User: The target is an endonuclease domain-containing protein from Micrococcaceae.

Target sequence: MRVGADSGPETLLRLAMFNAGLPEPDLQLTLWAQPNAPSADLGYRARRIAIHYDGGHHRDDLQKLSDSRRDKAFQRAGWTVLTFTHEDLAEDFAGALRQIKQALFEGWADPSVASGFSSGS

Starting minibinder: SASRLRGREMLPVTAAGRKAVLNVMVSIDGSRAMVWFRIRERISEAELRALFDAALAQLPPEDRPRVERLAERAVAALRRGESVAELRERQ

The predicted pose of the binder on its target:
């Protein structure tokens, strides 16, 4: 479960993002500093993008509720939440990369931040 | 278009070589452009320009001037030895 399961698809997604030339993501990104904060597998803190890989369709009601609460916590804080699955993995994440690029572009394209993305991010 | 919201729709273009990869994003209304690039190895100004030329060839002519300006900025940054991975342009 640890290295192989958690690192496999997430690692492949990170490698796909790297090979596509996207900005380096934050790994294991927590919404805030506290120990039980909602967390994302990958993300861009400066752009408020949270990225999850969900390897299974078979989620019970408790897991669905937990995922929803996590996603809502990020969304209430102004984050874009992207969730990818084994279907995205089967396409070598081609569709996922398009969605991530869209989210990165939209984070800048908002007129209220048109000149605001700094090179330090 | 009906699906475009505050620049949410964009025309993505990728040009890749051994030494670098370039992503160009232009909003559908053409008012905004962004470039991300990753340079994997030392690359010449001419090689970087060639990647931008490959990306420009994939764009509608009306979108090319903004990306040409970004190309000029990227080459100038490379000439100055600056570490720049992202550039932006707004109308």
């Amino acid at each position: 479960m640890r290295v192989g399961a958690d690192s496999g698809p997430e690692t492949l997604l990170r490698l796909a993002m790297f090979n596509a030339g996207l900005p380096e993501p934050d790994l294991q990104l927590t919404l805030w500093a506290q120990p039980n904060a909602p967390s994302a597998d990958l993300g861009y803190r400066a752009r408020r993008i949270a990225i999850h890989y969900d390897g299974g369709h078979h989620r019970d009601d408790l897991q669905k509720l937990s995922d929803s609460r996590r996603d809502k916590a990020f969304q209430r804080a102004g984050w874009t939440v992207l969730t990818f699955t084994h279907e995205d993995l089967a396409e070598d994440f081609a569709g996922a990369l398009r969605q991530i690029k869209q989210a990165l572009f939209e984070g800048w394209a908002d007129p209220s931040v048109a000149s605001g993305f700094s090179s330090g991010s | 278009s009906a699906s475009r919201l505050r620049g949410r729709e964009m025309l993505p273009v990728t040009a890749a070589g051994r030494k670098a990869v370039l992503n160009v994003m232009v909003s559908i209304d053409g008012s905004r452009a962004m470039v991300w690039f990753r340079i994997r190895e030392r690359i010449s100004e001419a090689e970087l320009r060639a990647l931008f030329d490959a990306a420009l060839a994939q764009l509608p002519p009306e979108d090319r001037p903004r990306v040409e300006r970004l190309a000029e900025r990227a080459v100038a940054a490379l000439r100055r030895g600056e570490s720049v991975a992202e550039l932006r342009e707004r109308q």

All structures and outcomes here come from computation rather than experiment.

The first mutant has alanine in place of the binder's Gly7 and glycine in place of Glu41, both loop residues without steady target contact. Does it bind more or less avidly?

Model: Less avidly, the predictions suggest, so the starting design remains the current lead. No reliable pose emerges, and the contacts offer no explanation.

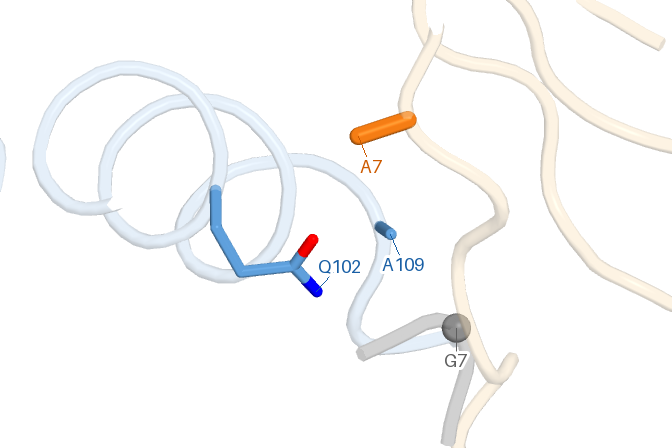
Alanine in place of Gly7, overlaid on the earlier pose near target Gln102 and Ala109, with the old residue gray, the new orange and the target blue. The close-ups each come from a single predicted structure, whose polar contacts are dashed; the description keeps to bonds found in a majority of the models.

User: Suppose alanine in place of Gly7 comes with glutamate in place of Arg32, a third-strand residue lying against target Phe105, Trp108 and Ala109. Is binding unchanged?

Model: No, predicted binding goes down, and neither replacement is kept. The pose is uncertain, but glutamate may be a poor substitute for arginine's long chain and positive charge beside aromatic rings.

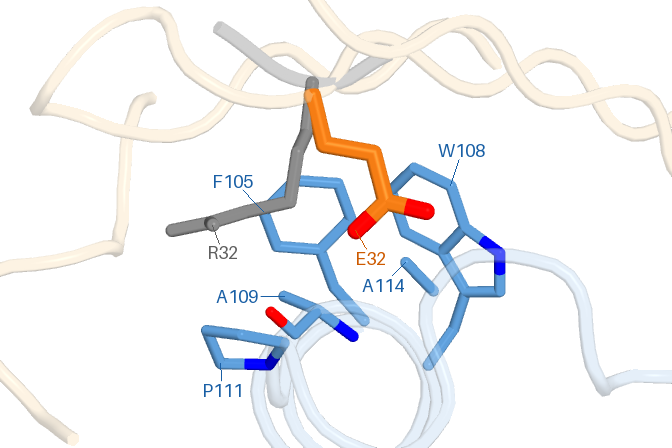
Glutamate in place of Arg32, overlaid near target Phe105, Trp108 and Ala109.

User: I need a binder at least as good as the current lead. Does glutamate in place of Arg32 clear that bar alongside arginine in place of Gln58, a first-helix residue with no lasting target contact?

Model: No, it is predicted to fall short, with no dependable pose. Suspicion falls on the replacement shared with the previous mutant, though neither pair isolates it.

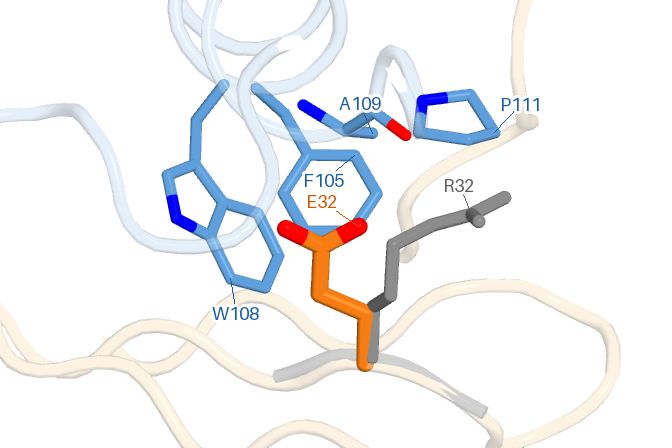
Glutamate in place of Arg32, overlaid beside target Phe105, Trp108, Ala109 and Pro111.

User: The binder's Arg38, on strand three, touches target Phe18, hydrogen-bonds to the Leu22 backbone and forms a salt bridge with Glu24. Its Arg88, on strand four, meets target Trp108 near the like-charged Arg47. With valine in place of Arg38 and methionine in place of Arg88, is the binder stronger or weaker?

Model: Weaker, as modelled, and its placement is unresolved. Short, nonpolar valine can make neither of Arg38's polar interactions, which may outweigh any relief of repulsion at position 88.

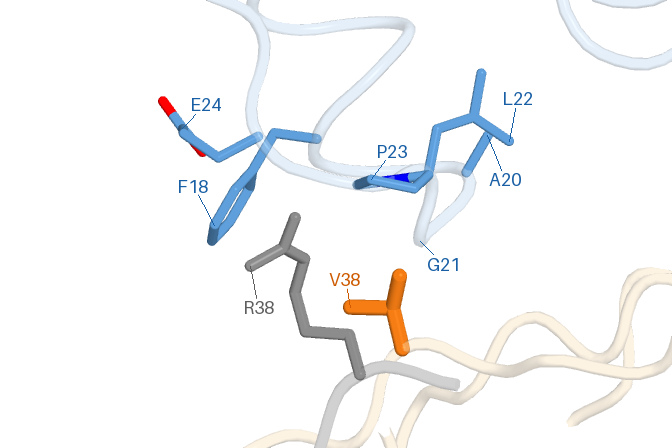
Valine in place of Arg38, overlaid near target Phe18, Leu22 and Glu24.

User: Take tyrosine in place of Arg88, plus histidine in place of Phe37, which grazes target Gly21 from strand three. Is binding more or less avid?

Model: Less avid, by prediction, so the starting design stays. Without a trustworthy pose, I cannot tell whether the bulky tyrosine or the more polar histidine is responsible.

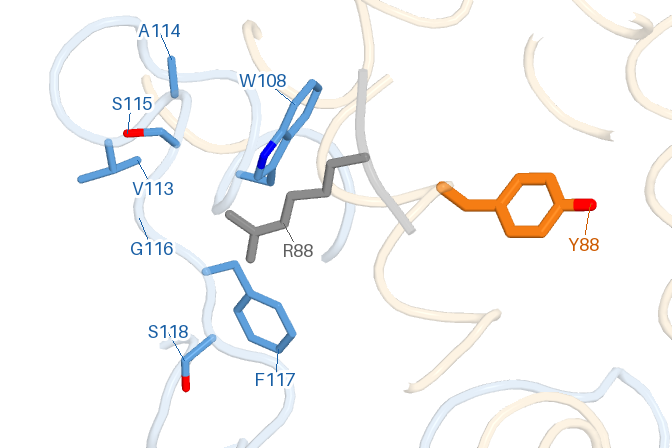
Tyrosine in place of Arg88, overlaid near target Trp108 and Val113 through Ser118.

User: The binder's Met34, also on strand three, rests against target Phe105 and Trp108. Does glutamate in place of Met34, with leucine in place of Phe37, leave binding unchanged?

Model: No, computed binding goes up, and this becomes the current lead. Glu34 keeps both aromatic contacts and adds a salt bridge to target Arg47, while Leu37 makes no steady contact. Binder Arg38 and Glu86 gain contacts with target Gly21 and Pro23, respectively, and binder Val21 leaves target Ala20. The new charge pair is a plausible cause, although the two replacements are not separated.

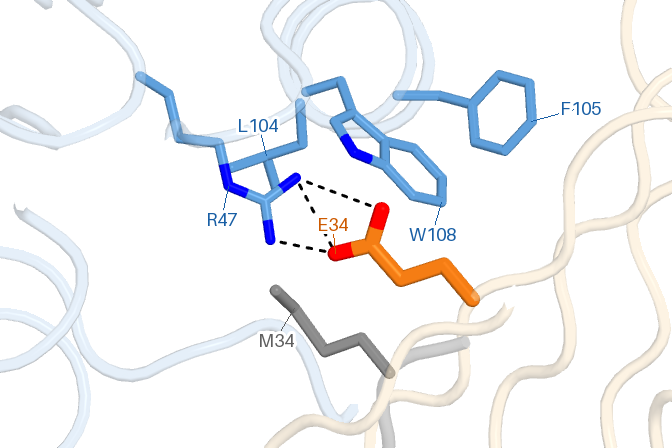
Glutamate in place of Met34, with target Arg47, Leu104, Phe105 and Trp108.

User: Now add alanine in place of Gly7 and arginine in place of Glu62, on the second helix. Neither old residue consistently touches the target. Does this at least match the current lead?

Model: Yes, it is predicted to surpass it, and both replacements carry forward. Ala7 only brushes target Phe105 and Arg62 has no steady partner, so the contacts explain little. Ala7 also appears in two losing mutants, a reminder that a pair's result is no verdict on each member.

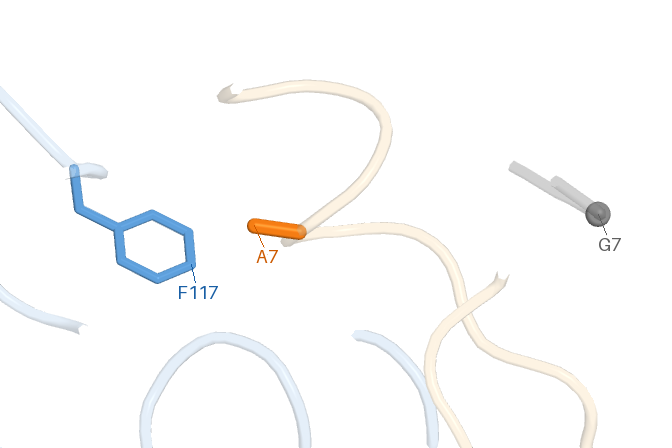
Alanine in place of Gly7 near target Phe117, with the old binder laid onto the new pose.

User: Binder Arg32 now leans on target Phe105. With glutamate in place of Arg32 and nothing else, would you call the binder stronger or weaker?

Model: Far weaker in the predictions, with no convincing pose, so Arg32 stays. This isolates the replacement. A shorter, negative side chain probably suits this aromatic patch badly.

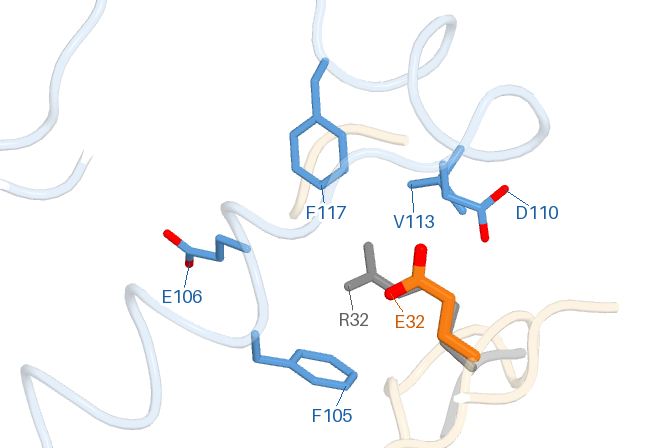
Glutamate in place of Arg32, overlaid near target Phe105, Glu106 and Asp110.

User: The binder's loop residue Met10 touches target Lys101, Gln102 and Phe105, with a backbone hydrogen bond to Gln102. Its Glu86, on strand four, touches target Pro23 and pairs with Arg47. After glutamine in place of Met10 and leucine in place of Glu86, does it bind more or less avidly?

Model: Less avidly, it seems from the model, and the pair is dropped. The pose shifts: Gln10 merely skims target Phe105, and Leu86 meets target Phe117 and Ser118. Binder Met25 and Ser27 gain target Trp108, but Ser27 loses target Phe105 and binder Trp36 loses target Lys101. Giving up methionine's packing and a salt bridge likely costs more than the new contacts repay.

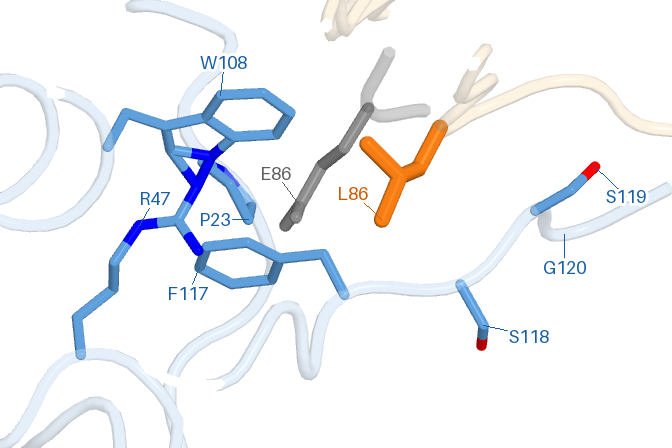
Leucine in place of Glu86, with target Pro23, Arg47, Phe117 and Ser118.

User: Consider lysine in place of Arg32, beside target Phe105, and leucine in place of Arg88, which now touches target Trp108 and hydrogen-bonds to the Ala109 backbone. Does binding stay the same?

Model: No, predicted binding drops sharply, leaving no credible pose, and the current lead stands. Lysine keeps the charge but lacks arginine's flat guanidinium group, and leucine's side chain cannot hydrogen-bond. Either loss could matter.

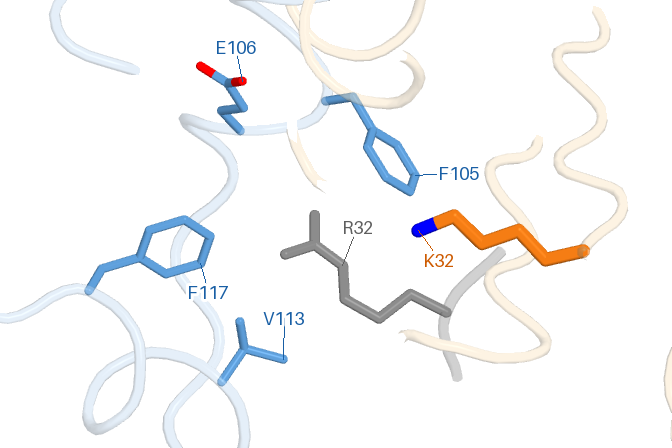
Lysine in place of Arg32, overlaid near target Phe105, Glu106, Val113 and Phe117.

User: Binder Val21, on strand two, sits against target Gly21, while binder Arg90, on strand four, just reaches target Pro111. Does serine in place of Val21, with valine in place of Arg90, meet the current lead's standard?

Model: No, it is computed to fall far short, with no settled placement. Serine may give up useful nonpolar packing, but valine's share of the loss is unknown.

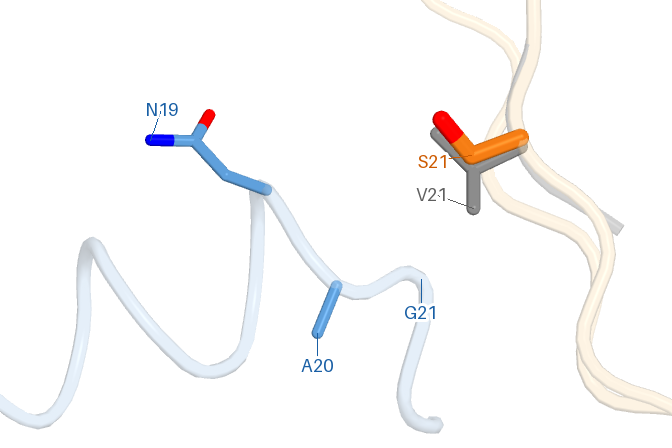
Serine in place of Val21, overlaid near target Asn19, Ala20 and Gly21.

User: What about methionine in place of Arg4, a loop residue without a steady partner, and glycine in place of Glu34, which engages target Arg47, Phe105 and Trp108? Stronger or weaker?

Model: Much weaker, as predicted, so neither is kept. Gly34 retains only a faint touch on target Trp108, while binder Met10 and Glu86 lose their packing against target Lys101 and Pro23, respectively. Glycine removes the salt bridge and tends to destabilize strands, making it the likelier culprit.

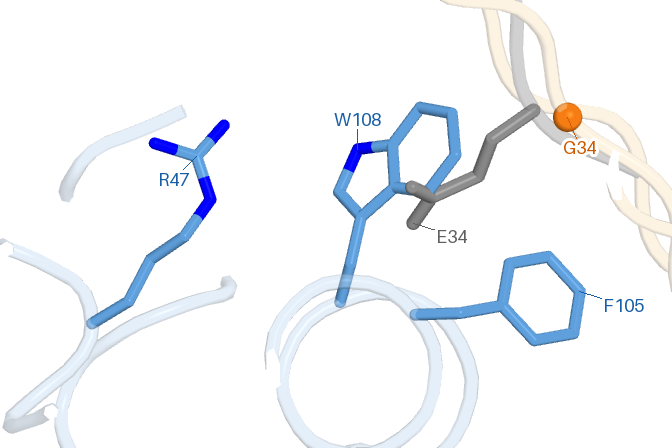
Glycine in place of Glu34, with target Arg47, Phe105 and Trp108.

User: Binder Ala15, on strand one, has no regular target contact. With leucine in place of Ala15, is binding more or less avid?

Model: More avid, the model suggests, making this the current lead. Leu15 has no steady contact either, and binder Arg38 loses its touch on target Gly21, so contacts do not explain the gain. Leucine might support the binder's own fold.

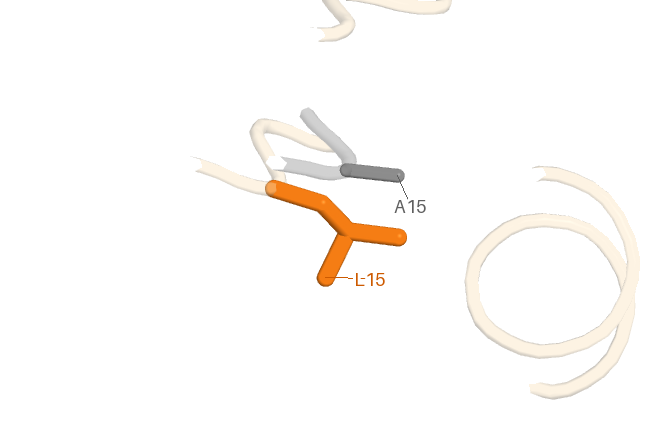
Leucine in place of Ala15, with no target residue close enough to draw.

User: In this design, binder Arg32 hydrogen-bonds to the target's Phe105 backbone and lies against its Trp108. Does glutamate in place of Arg32 leave binding unchanged here?

Model: No, expected binding falls steeply and no clear pose emerges, so arginine remains. Glutamate's carboxylate cannot donate a hydrogen bond to a backbone carbonyl, which may compound its poor fit.

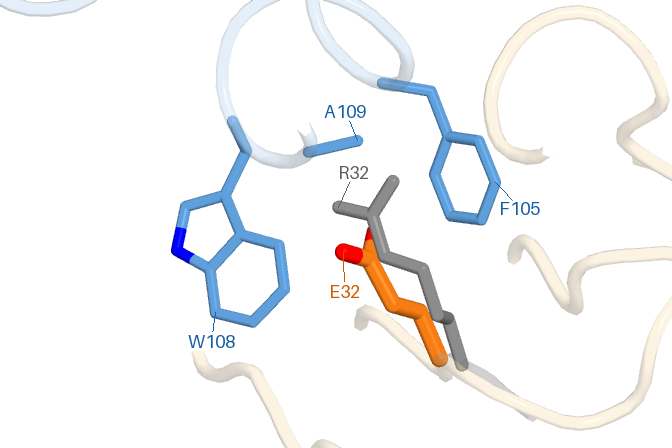
Glutamate in place of Arg32, overlaid beside target Phe105, Trp108 and Ala109.

User: Combine glutamate in place of Arg32 with proline in place of Leu11, a loop residue lacking steady target contact. Does that clear the bar set by the current lead?

Model: No, the prediction puts it far below, again without a reliable pose. Glu32 probably accounts for that, given its effect alone.

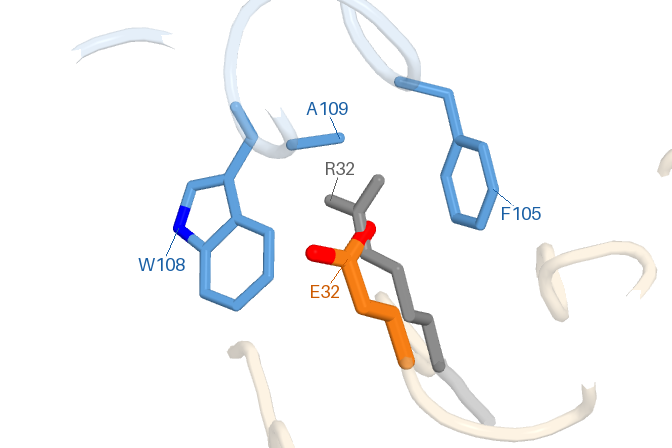
Glutamate in place of Arg32, laid onto the earlier pose with target Phe105, Trp108 and Ala109.

User: Binder Glu86 currently touches target Pro23, and binder Arg90 touches target Trp108. Would arginine in place of Glu86 and lysine in place of Arg90 give a stronger or weaker binder?

Model: A far weaker one, by prediction, so both are discarded. The pose is undetermined, but reversing the charge at position 86 could repel target Arg47, its earlier salt-bridge partner. Lysine's effect is not isolated.

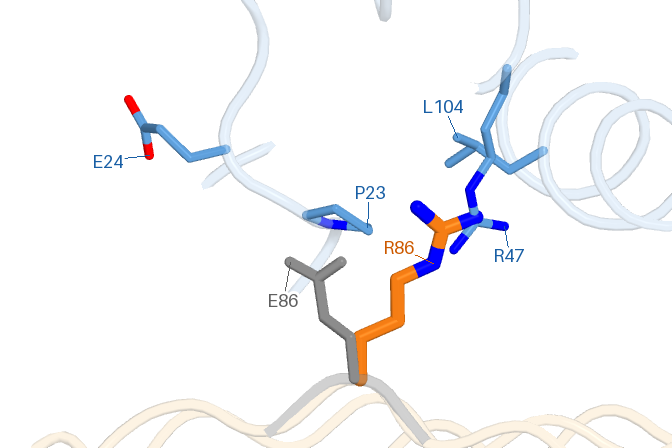
Arginine in place of Glu86, overlaid near target Pro23, Glu24, Arg47 and Leu104.

User: After proline in place of Leu11 and glutamine in place of Arg90, that neighbor of target Trp108, does the binder hold on more or less avidly?

Model: More avidly, according to the predictions, and both replacements are kept. Pro11 has no steady contact, and Gln90 still meets target Trp108. The pose shifts, settling binder Ala7 against target Phe105. Binder Met10 trades packing against target Lys101 for a backbone hydrogen bond, and binder Asn23 gains a hydrogen bond to the target's Gly21 backbone. Binder Arg8 loses target Gln102 and Glu106. Proline may stiffen the loop usefully, though either replacement could be responsible.

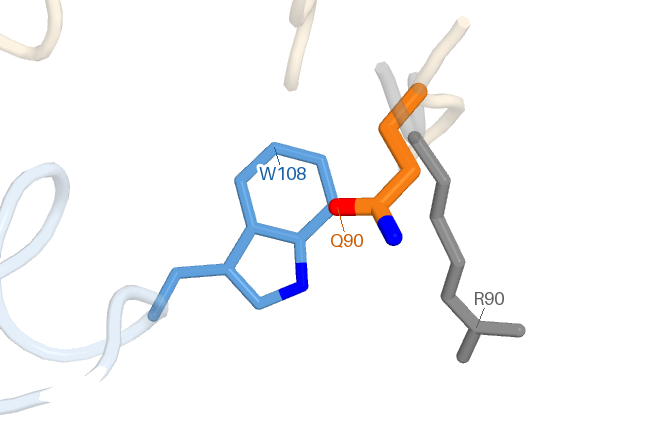
Glutamine in place of Arg90, with target Trp108.

User: Which design is best overall?

Model: That mutant, which is predicted to bind far better than the start. It carries Ala7, Pro11, Leu15, Glu34, Leu37, Arg62 and Gln90.

Its sequence: SASRLRAREMPPVTLAGRKAVLNVMVSIDGSRAEVWLRIRERISEAELRALFDAALAQLPPRDRPRVERLAERAVAALRRGESVAELREQQ

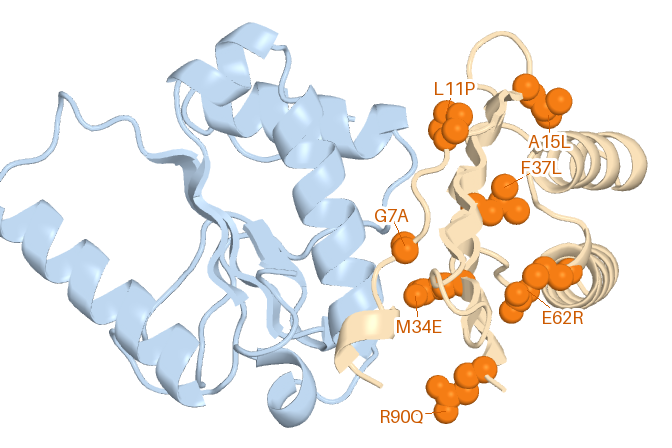
The whole final complex, with the target pale blue, the binder pale orange and side chains that differ from the start as orange spheres.

User: What does this target want from a binder?

Model: The predictions favor strands that cover target Phe105 and Trp108, mostly with long side chains: binder Met25, Arg32, Glu34, Arg88 and Gln90. Arg32 has the most direct support, since glutamate there fares worse in every setting. They also favor acidic residues at binder positions 34 and 86, facing target Arg47.

In the confidently modelled final interface, the large ring of binder Trp36 covers target Leu22, Pro23, Lys101 and Leu104, while binder Arg38 pairs with target Glu24. Binder Asn23 and Arg40 supply hydrogen bonds along target Asn19 through Gly21, although no mutant tests those two or Trp36. Positions outside the interface can help too, as Leu15 suggests.

Above all, the predictions argue against glutamate at binder position 32. With less certainty, because the replacements come in pairs, they also discourage glycine at 34, arginine or leucine at 86, polar substitutes for Met10 or Val21, and giving up the arginines at 38 and 88.